User: The target is a DUF4357 domain-containing protein from Bacillaceae.

Target sequence: MKLETLQKALALSSANTTDEFVDEVLTVYIEQKEAEAAKRGNAPVHYRTAWGRTKEFKAEGFSEDGRTIHIKEGSDFASEETPSLTPGYRDFRRELIEDGVVKKINDEKYVFDKDYTFLSFSTAASVIRGVVLNGTRSFKKMTD

Starting minibinder sequence: SMREVEEFMDIFADLSPEVPYSKELSRFQRALSEAVNAGSERERERALRRAYAEFAAFFFKHVIGQ

This is the structural model for those sequences.
């Protein structure tokens, strides 16, 4: 949903509070997506990281919907992050480690200790590598 | 509930290109991620309440604040 669409919906809404409007937007939007989802039905697509010649960061997963990616336990997780990493992604990395999703093996090696679902390919790539990345270019389909 | 998770996922999918540019959307993403990966219904409901709050904060700042 584009920001412009949300602004137009607000202008047409009869809601009296912000919470009422957010609920109204969610309701309308969900009805549209449910109609679209009725047409979706895909076999899982498997991916691996496409870091080129980087040998240290191998992560694998699959997507059932083309927008979320399920990263498999045992996938690599970068031990370092760039100073320019957005604070949100930096916090995300910290929480994954604190929650035990990512386990520190040593100062140079972290791994996923359980499967984890990222909500977008760009977030998965950026959080795993520790640098802001484009998800489309960061994952490669595993051909069979 | 898992239905609510799926509903937020659809909204997130359309907003995901903007996530790097908004602290509120980054927090929404993390809260929704916690709901998706929650091991219990209590954890999921707590995360969903936080996701709702972060989405509302984004909306106030970027849609109404325009």
């Amino acid at each position: 949903m584009k920001l412009e669409t949300l602004q137009k919906a607000l202008a047409l809404s009869s809601a009296n509070t912000t919470d009422e409007f957010v609920d109204e937007v969610l309701t309308v939007y969900i009805e549209q997506k449910e109609a679209e989802a009725a047409k979706r039905g895909n076999a899982p697509v498997h991916y691996r990281t496409a870091w080129g010649r980087t040998k240290e960061f191998k992560a694998e997963g699959f997507s059932e919907d083309g927008r979320t990616i399920h990263i498999k336990e045992g996938s690599d997780f970068a031990s370092e992050e760039t100073p320019s990493l957005t604070p949100g992604y930096r916090d995300f990395r910290r929480e994954l480690i604190e929650d035990g999703v990512v386990k520190k093996i040593n100062d140079e090696k972290y791994v996923f200790d359980k499967d984890y679902t990222f909500l977008s390919f760009s977030t998965a790539a950026s959080v795993i590598r520790g640098v802001v990345l484009n998800g489309t270019r960061s994952f490669k389909k595993m051909t069979d | 509930s898992m239905r609510e998770v799926e509903e937020f996922m659809d909204i997130f999918a359309d907003l995901s290109p903007e996530v790097p540019y908004s602290k509120e959307l980054s927090r929404f993403q993390r809260a929704l991620s916690e709901a998706v990966n929650a091991g219990s219904e209590r954890e999921r409901e707590r995360a969903l309440r936080r996701a709702y709050a972060e989405f509302a904060a984004f909306f106030f700042k970027h849609v109404i604040g325009q």

All structures and binding effects here are computed predictions, not measurements.

In the first round, does the binder mutation D14E reduce predicted binding to the target?

Advisor: Yes, it reduces it. D14, in the binder's first helix, hydrogen-bonds to target Y29 and the M1 backbone and forms a salt bridge with K33. Glutamate keeps the charge but adds a carbon. The variant cannot be placed reliably on the target, so the cause of the loss is uncertain. The starting design remains the template for further mutations.

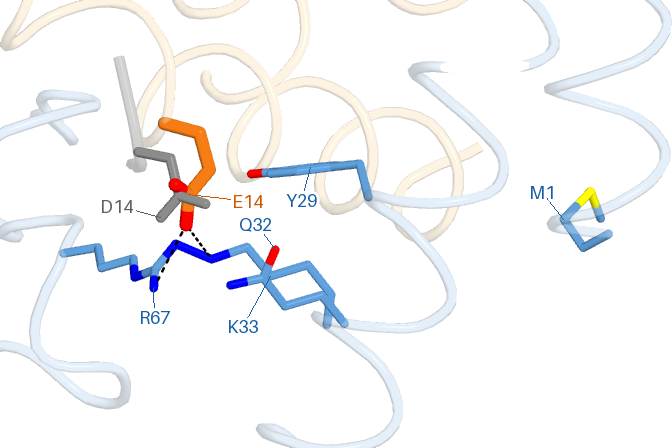
D14E, with the old side chain in gray, the new one in orange, and target M1, Y29, Q32, K33 and R67 in blue. Dashes in these pictures mark polar contacts in a single prediction; the text follows the consensus of the predictions, so the two can differ.

User: Tell me whether the S16E variant gains or loses affinity for the target.

Advisor: It gains predicted affinity. Serine at this first-helix position has no consistent partner, whereas glutamate hydrogen-bonds to target S120 and T123. Its greater reach probably lets the carboxylate accept bonds from hydroxyls too distant for serine. Binder D10 also settles against target Y29. S16E joins the template.

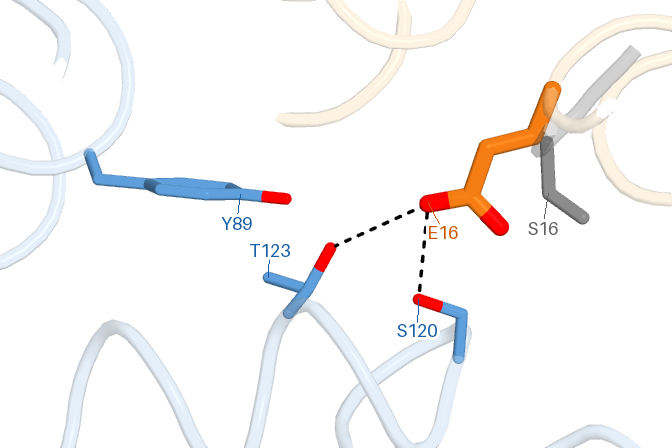
S16E beside target Y89, S120 and T123.

User: Good or bad for binding: I11F?

Advisor: Bad, with a large predicted loss. In the template, I11 of the first helix rests against target Y29. No dependable bound arrangement emerges with phenylalanine. A rigid ring may be too bulky for the space isoleucine fills, though that is only an inference. I11 stays.

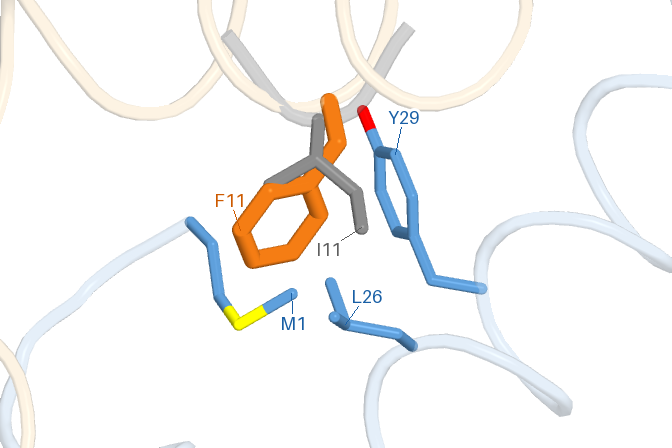
I11F with target M1, L26 and Y29.

User: Classify the effect of D10S on binding as increased, decreased, or unchanged.

Advisor: Decreased, in the prediction. D10, in the first helix, touches target Y29 and K33 and forms a salt bridge with R67. Serine keeps the Y29 contact, including a backbone hydrogen bond, but loses K33 and R67. A new hydrogen bond from binder Q66 to target Q7 apparently does not compensate. This basic patch seems to prefer an acid, and the template keeps D10.

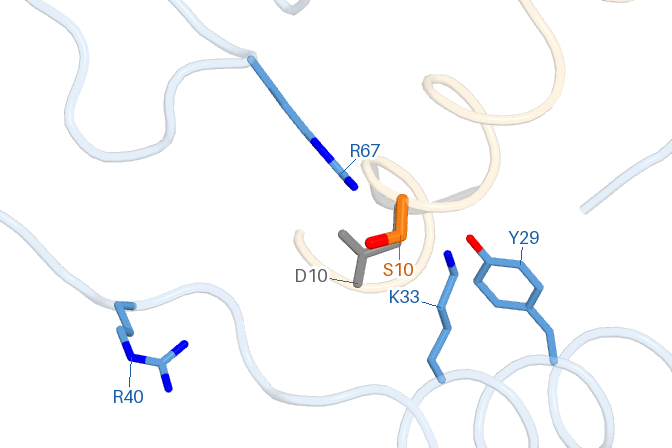
D10S among target Y29, K33, R40 and R67.

User: Does V36N reduce binding to the target?

Advisor: Yes, predicted binding falls sharply. V36, in the second helix, lies against target T117 and L119. How the asparagine variant would sit is unclear, but a polar amide is probably costly to bury beside leucine, and asparagine is also a poor helix former. The mutation is dropped.

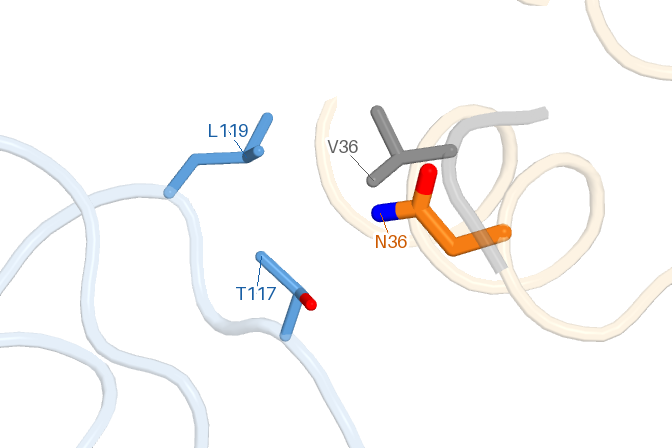
V36N laid onto the earlier design's pose, with target T117 and L119.

User: Tell me whether R30F gains or loses affinity.

Advisor: It loses a great deal of predicted affinity. From the second helix, R30 forms salt bridges with target D91 and E95, hydrogen-bonds to the G88 backbone and leans on F92. Phenylalanine can supply none of those polar interactions, which plausibly explains the loss, although its own placement is unreliable. R30 is retained.

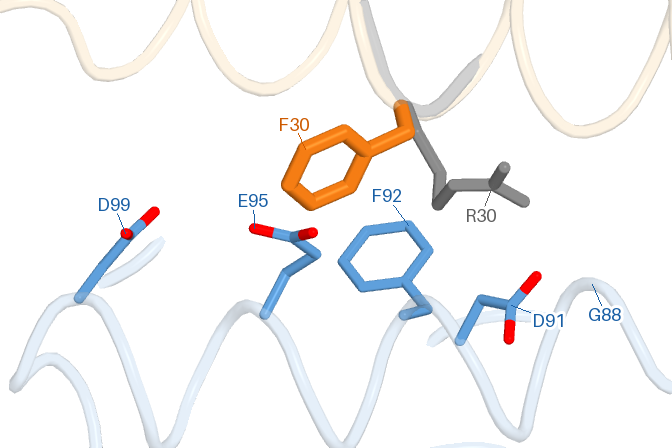
R30F with target G88, D91, F92, E95 and D99.

User: Good or bad for binding: E34R?

Advisor: Good, according to the prediction. E34, a turn beyond binder R30, holds a negative charge close to target E95. Arginine removes that pairing and forms a salt bridge with target D99, so the gain likely comes from exchanging repulsion for attraction. Elsewhere, binder V63 replaces F58 against target L3. The template now carries S16E/E34R.

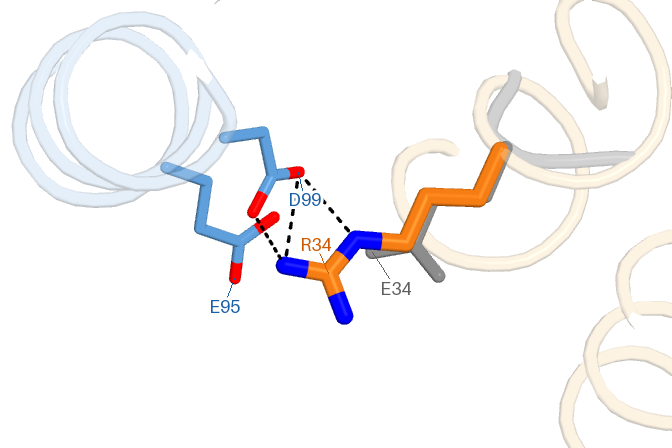
E34R beside target E95 and D99.

User: Classify the effect of F12V on binding: increased, decreased, or unchanged?

Advisor: Predicted binding is decreased. F12 reaches from the first helix to target L119, while the shorter valine makes no lasting contact. Binder R30 also loses its salt bridge to target D91. New contacts appear, including binder P20 against target Y89, but covering L119 seems to matter more. F12 stays.

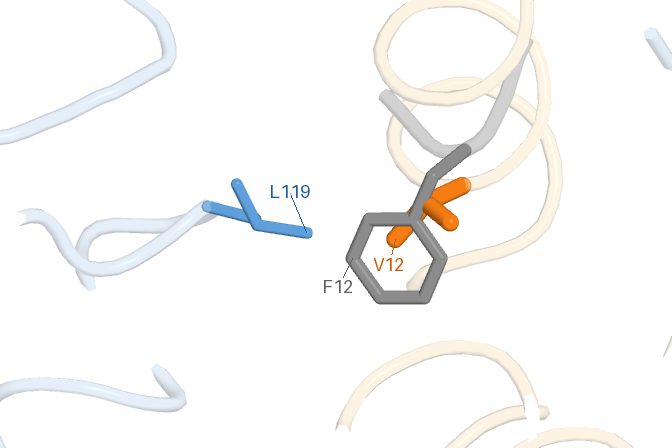
F12V next to target L119.

User: Does Y52K reduce binding?

Advisor: No, it is predicted to increase it. Y52, in the third helix, contacts target V22 and L26 and hydrogen-bonds to D23 and the D19 backbone. Lysine keeps only V22. Among other shifts, binder F8 meets target V22 as binder F55 leaves it. The contacts do not readily explain the gain. A positive charge may suit target D19 and D23, but no salt bridge is modelled. The template becomes S16E/E34R/Y52K.

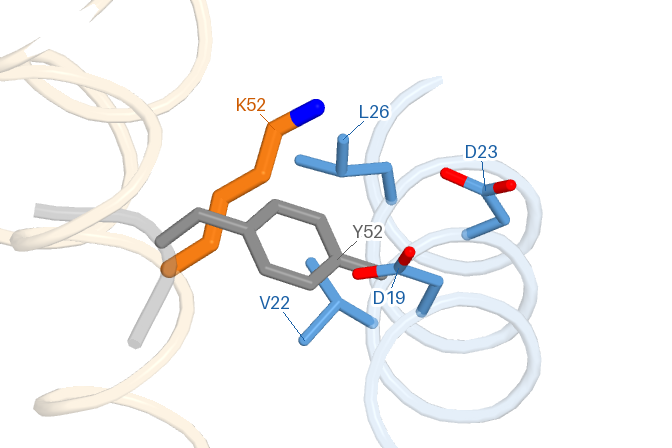
Y52K with target D19, V22, D23 and L26.

User: Tell me whether the L15S variant gains or loses affinity.

Advisor: It loses heavily in computed affinity. L15, in the first helix, sits against target L3, whereas serine only grazes S122. The binder shifts on the target, making new contacts while its E7 and F8 leave target I30 and V22. This suggests that leucine helps hold the helix in position. The template keeps L15.

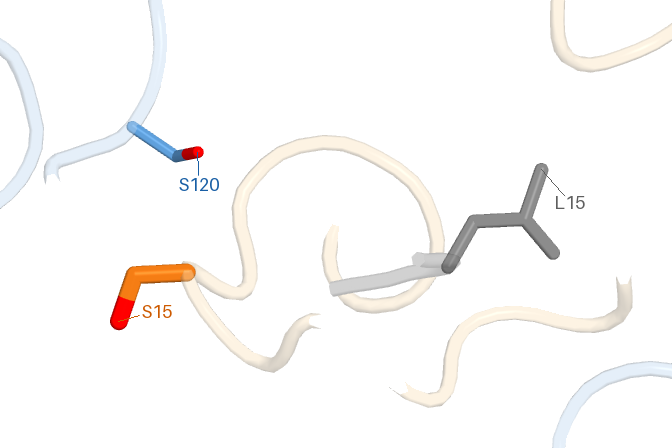
L15S near target S120, with the old binder laid onto the new pose.

User: Good or bad for binding: E7A?

Advisor: Neither, as predicted binding is about the same. E7, in the first helix, touches target I30, and alanine touches both I30 and Y29. Other contacts come and go, with binder R3 gaining target I30 and binder D14 losing its salt bridge to target K33. The acid at position 7 appears dispensable, but the template is unchanged.

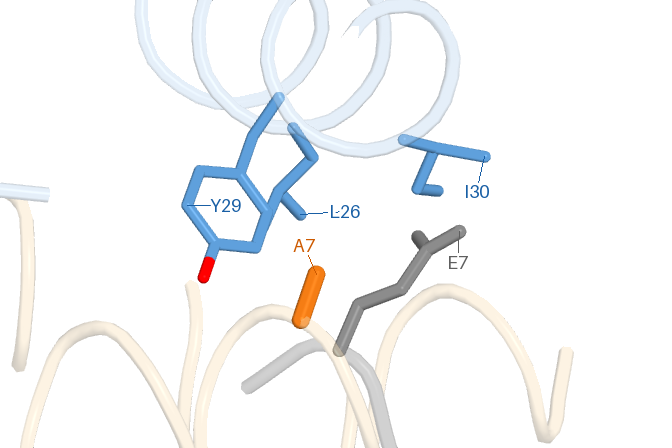
E7A with target L26, Y29 and I30.

User: Classify binding after I64M as increased, decreased, or unchanged.

Advisor: Essentially unchanged in the prediction. I64, at the end of the third helix, contacts target F21, while methionine lies against Q7 and L10 instead. It looks like an even trade of packing partners, and I64 stays.

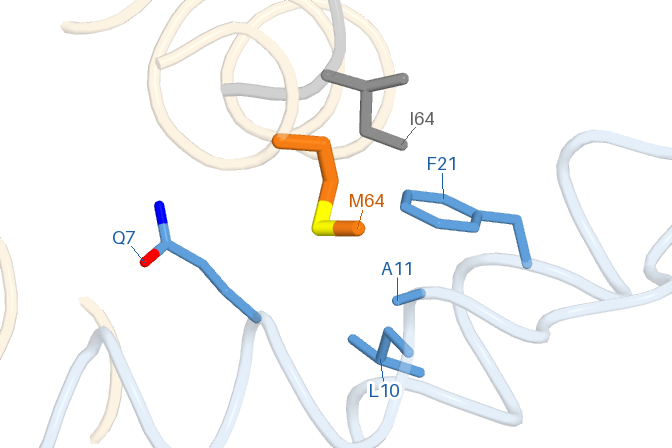
I64M among target Q7, L10, A11 and F21.

User: Does F55S reduce binding to the target?

Advisor: Yes, by a large predicted margin. F55, in the third helix, rests on target V25. Serine merely brushes V22, and binder F59 loses its contact with target L10. Removing the ring probably leaves a gap against this hydrophobic surface and may deprive F59 of support. F55 is kept.

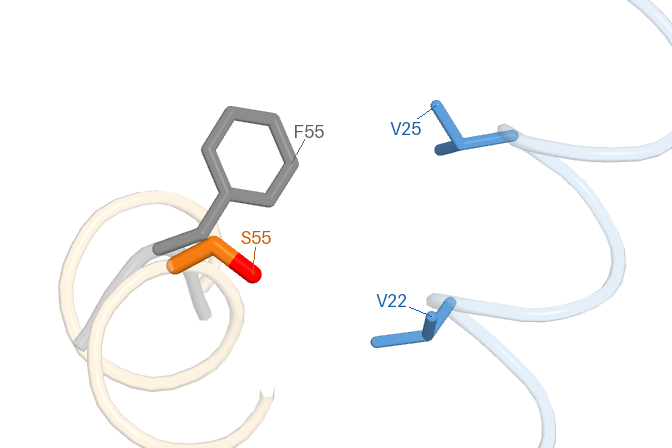
F55S beside target V22 and V25.

User: Tell me whether E7Y gains or loses affinity.

Advisor: Neither; predicted affinity is about the same. Tyrosine keeps glutamate's contact with target I30 and adds Y29, just as alanine does. Small, acidic and aromatic side chains all fare similarly, suggesting that this first-helix position has room to spare and contributes little. E7 remains.

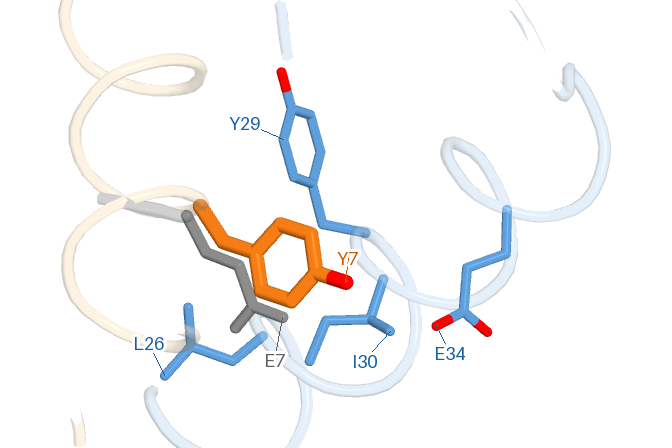
E7Y with target L26, Y29, I30 and E34.

User: Good or bad for binding: R34P?

Advisor: Bad, with a steep predicted drop. In the current template, R34 forms salt bridges with target E95 and D99. Proline has no stable target contact, and binder loop residue Y21 also loses target T86 and G88. Besides removing the charge, proline lacks the backbone NH a helix needs, so it may distort the second helix. This round cannot separate those effects. R34 stays.

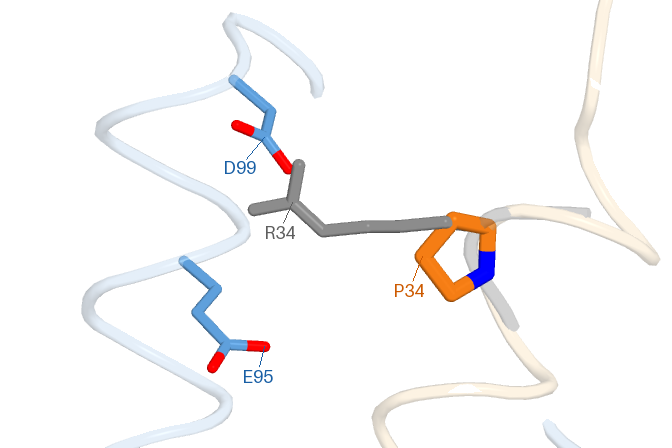
R34P beside target E95 and D99.

User: Classify the effect of D14Q as increased, decreased, or unchanged binding.

Advisor: Roughly unchanged, as modelled. Glutamine keeps this first-helix position's hydrogen bond to target Y29 but gives up the K2 contact and the salt bridges with K33 and R67. Those bridges therefore seem dispensable. Since glutamate is as long as glutamine and as charged as aspartate, neither length nor charge alone explains why D14E fares worse. The template keeps D14.

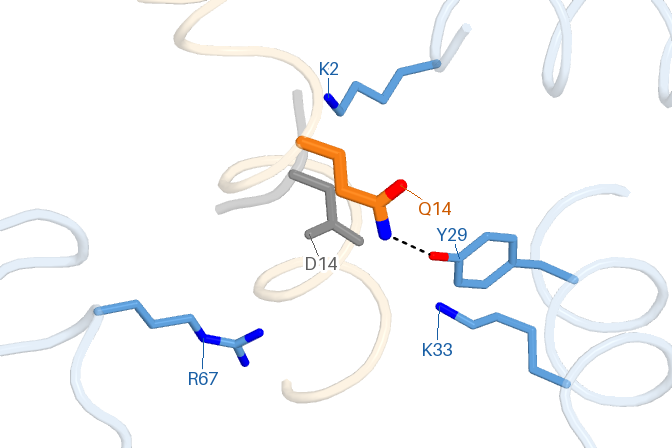
D14Q with target K2, Y29, K33 and R67.

User: Which design ranks best overall?

Advisor: The S16E/E34R/Y52K variant. It is predicted to bind far better than the starting design, and its interface is modelled with confidence.

Its sequence: SMREVEEFMDIFADLEPEVPYSKELSRFQRALSRAVNAGSERERERALRRAKAEFAAFFFKHVIGQ

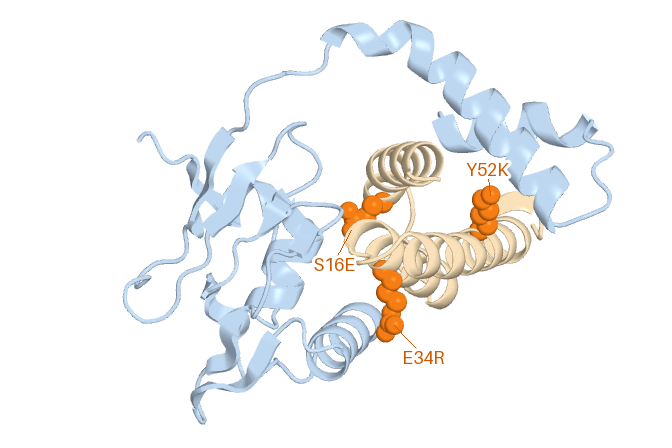
The whole final complex, with the target in pale blue, the binder in pale orange, and the S16E/E34R/Y52K side chains as orange spheres.

User: What does this target want from a binder?

Advisor: The predictions favor hydrophobic anchors flanked by well-matched polar groups. On the binder, that means aliphatic I11, L15 and V36 against target Y29, L3 and the T117/L119 area, and aromatic F12 and F55 against target L119 and V25.

Around those anchors, they favor arginine at binder positions 30 and 34, facing the target's acidic D91, E95 and D99. They also favor glutamate at 16 to reach target S120 and T123, and aspartate at 10 near target R40 and R67. Lysine outranks tyrosine at binder position 52, for unclear reasons. Position 7 tolerates varied side chains, 64 accepts isoleucine or methionine, and 14 accepts aspartate or glutamine, both of which hydrogen-bond to target Y29.

The predictions argue against shrinking the anchors or making them polar. They also disfavor phenylalanine at binder position 11 or 30, serine at 10, glutamate at 14, and an acid or proline at 34.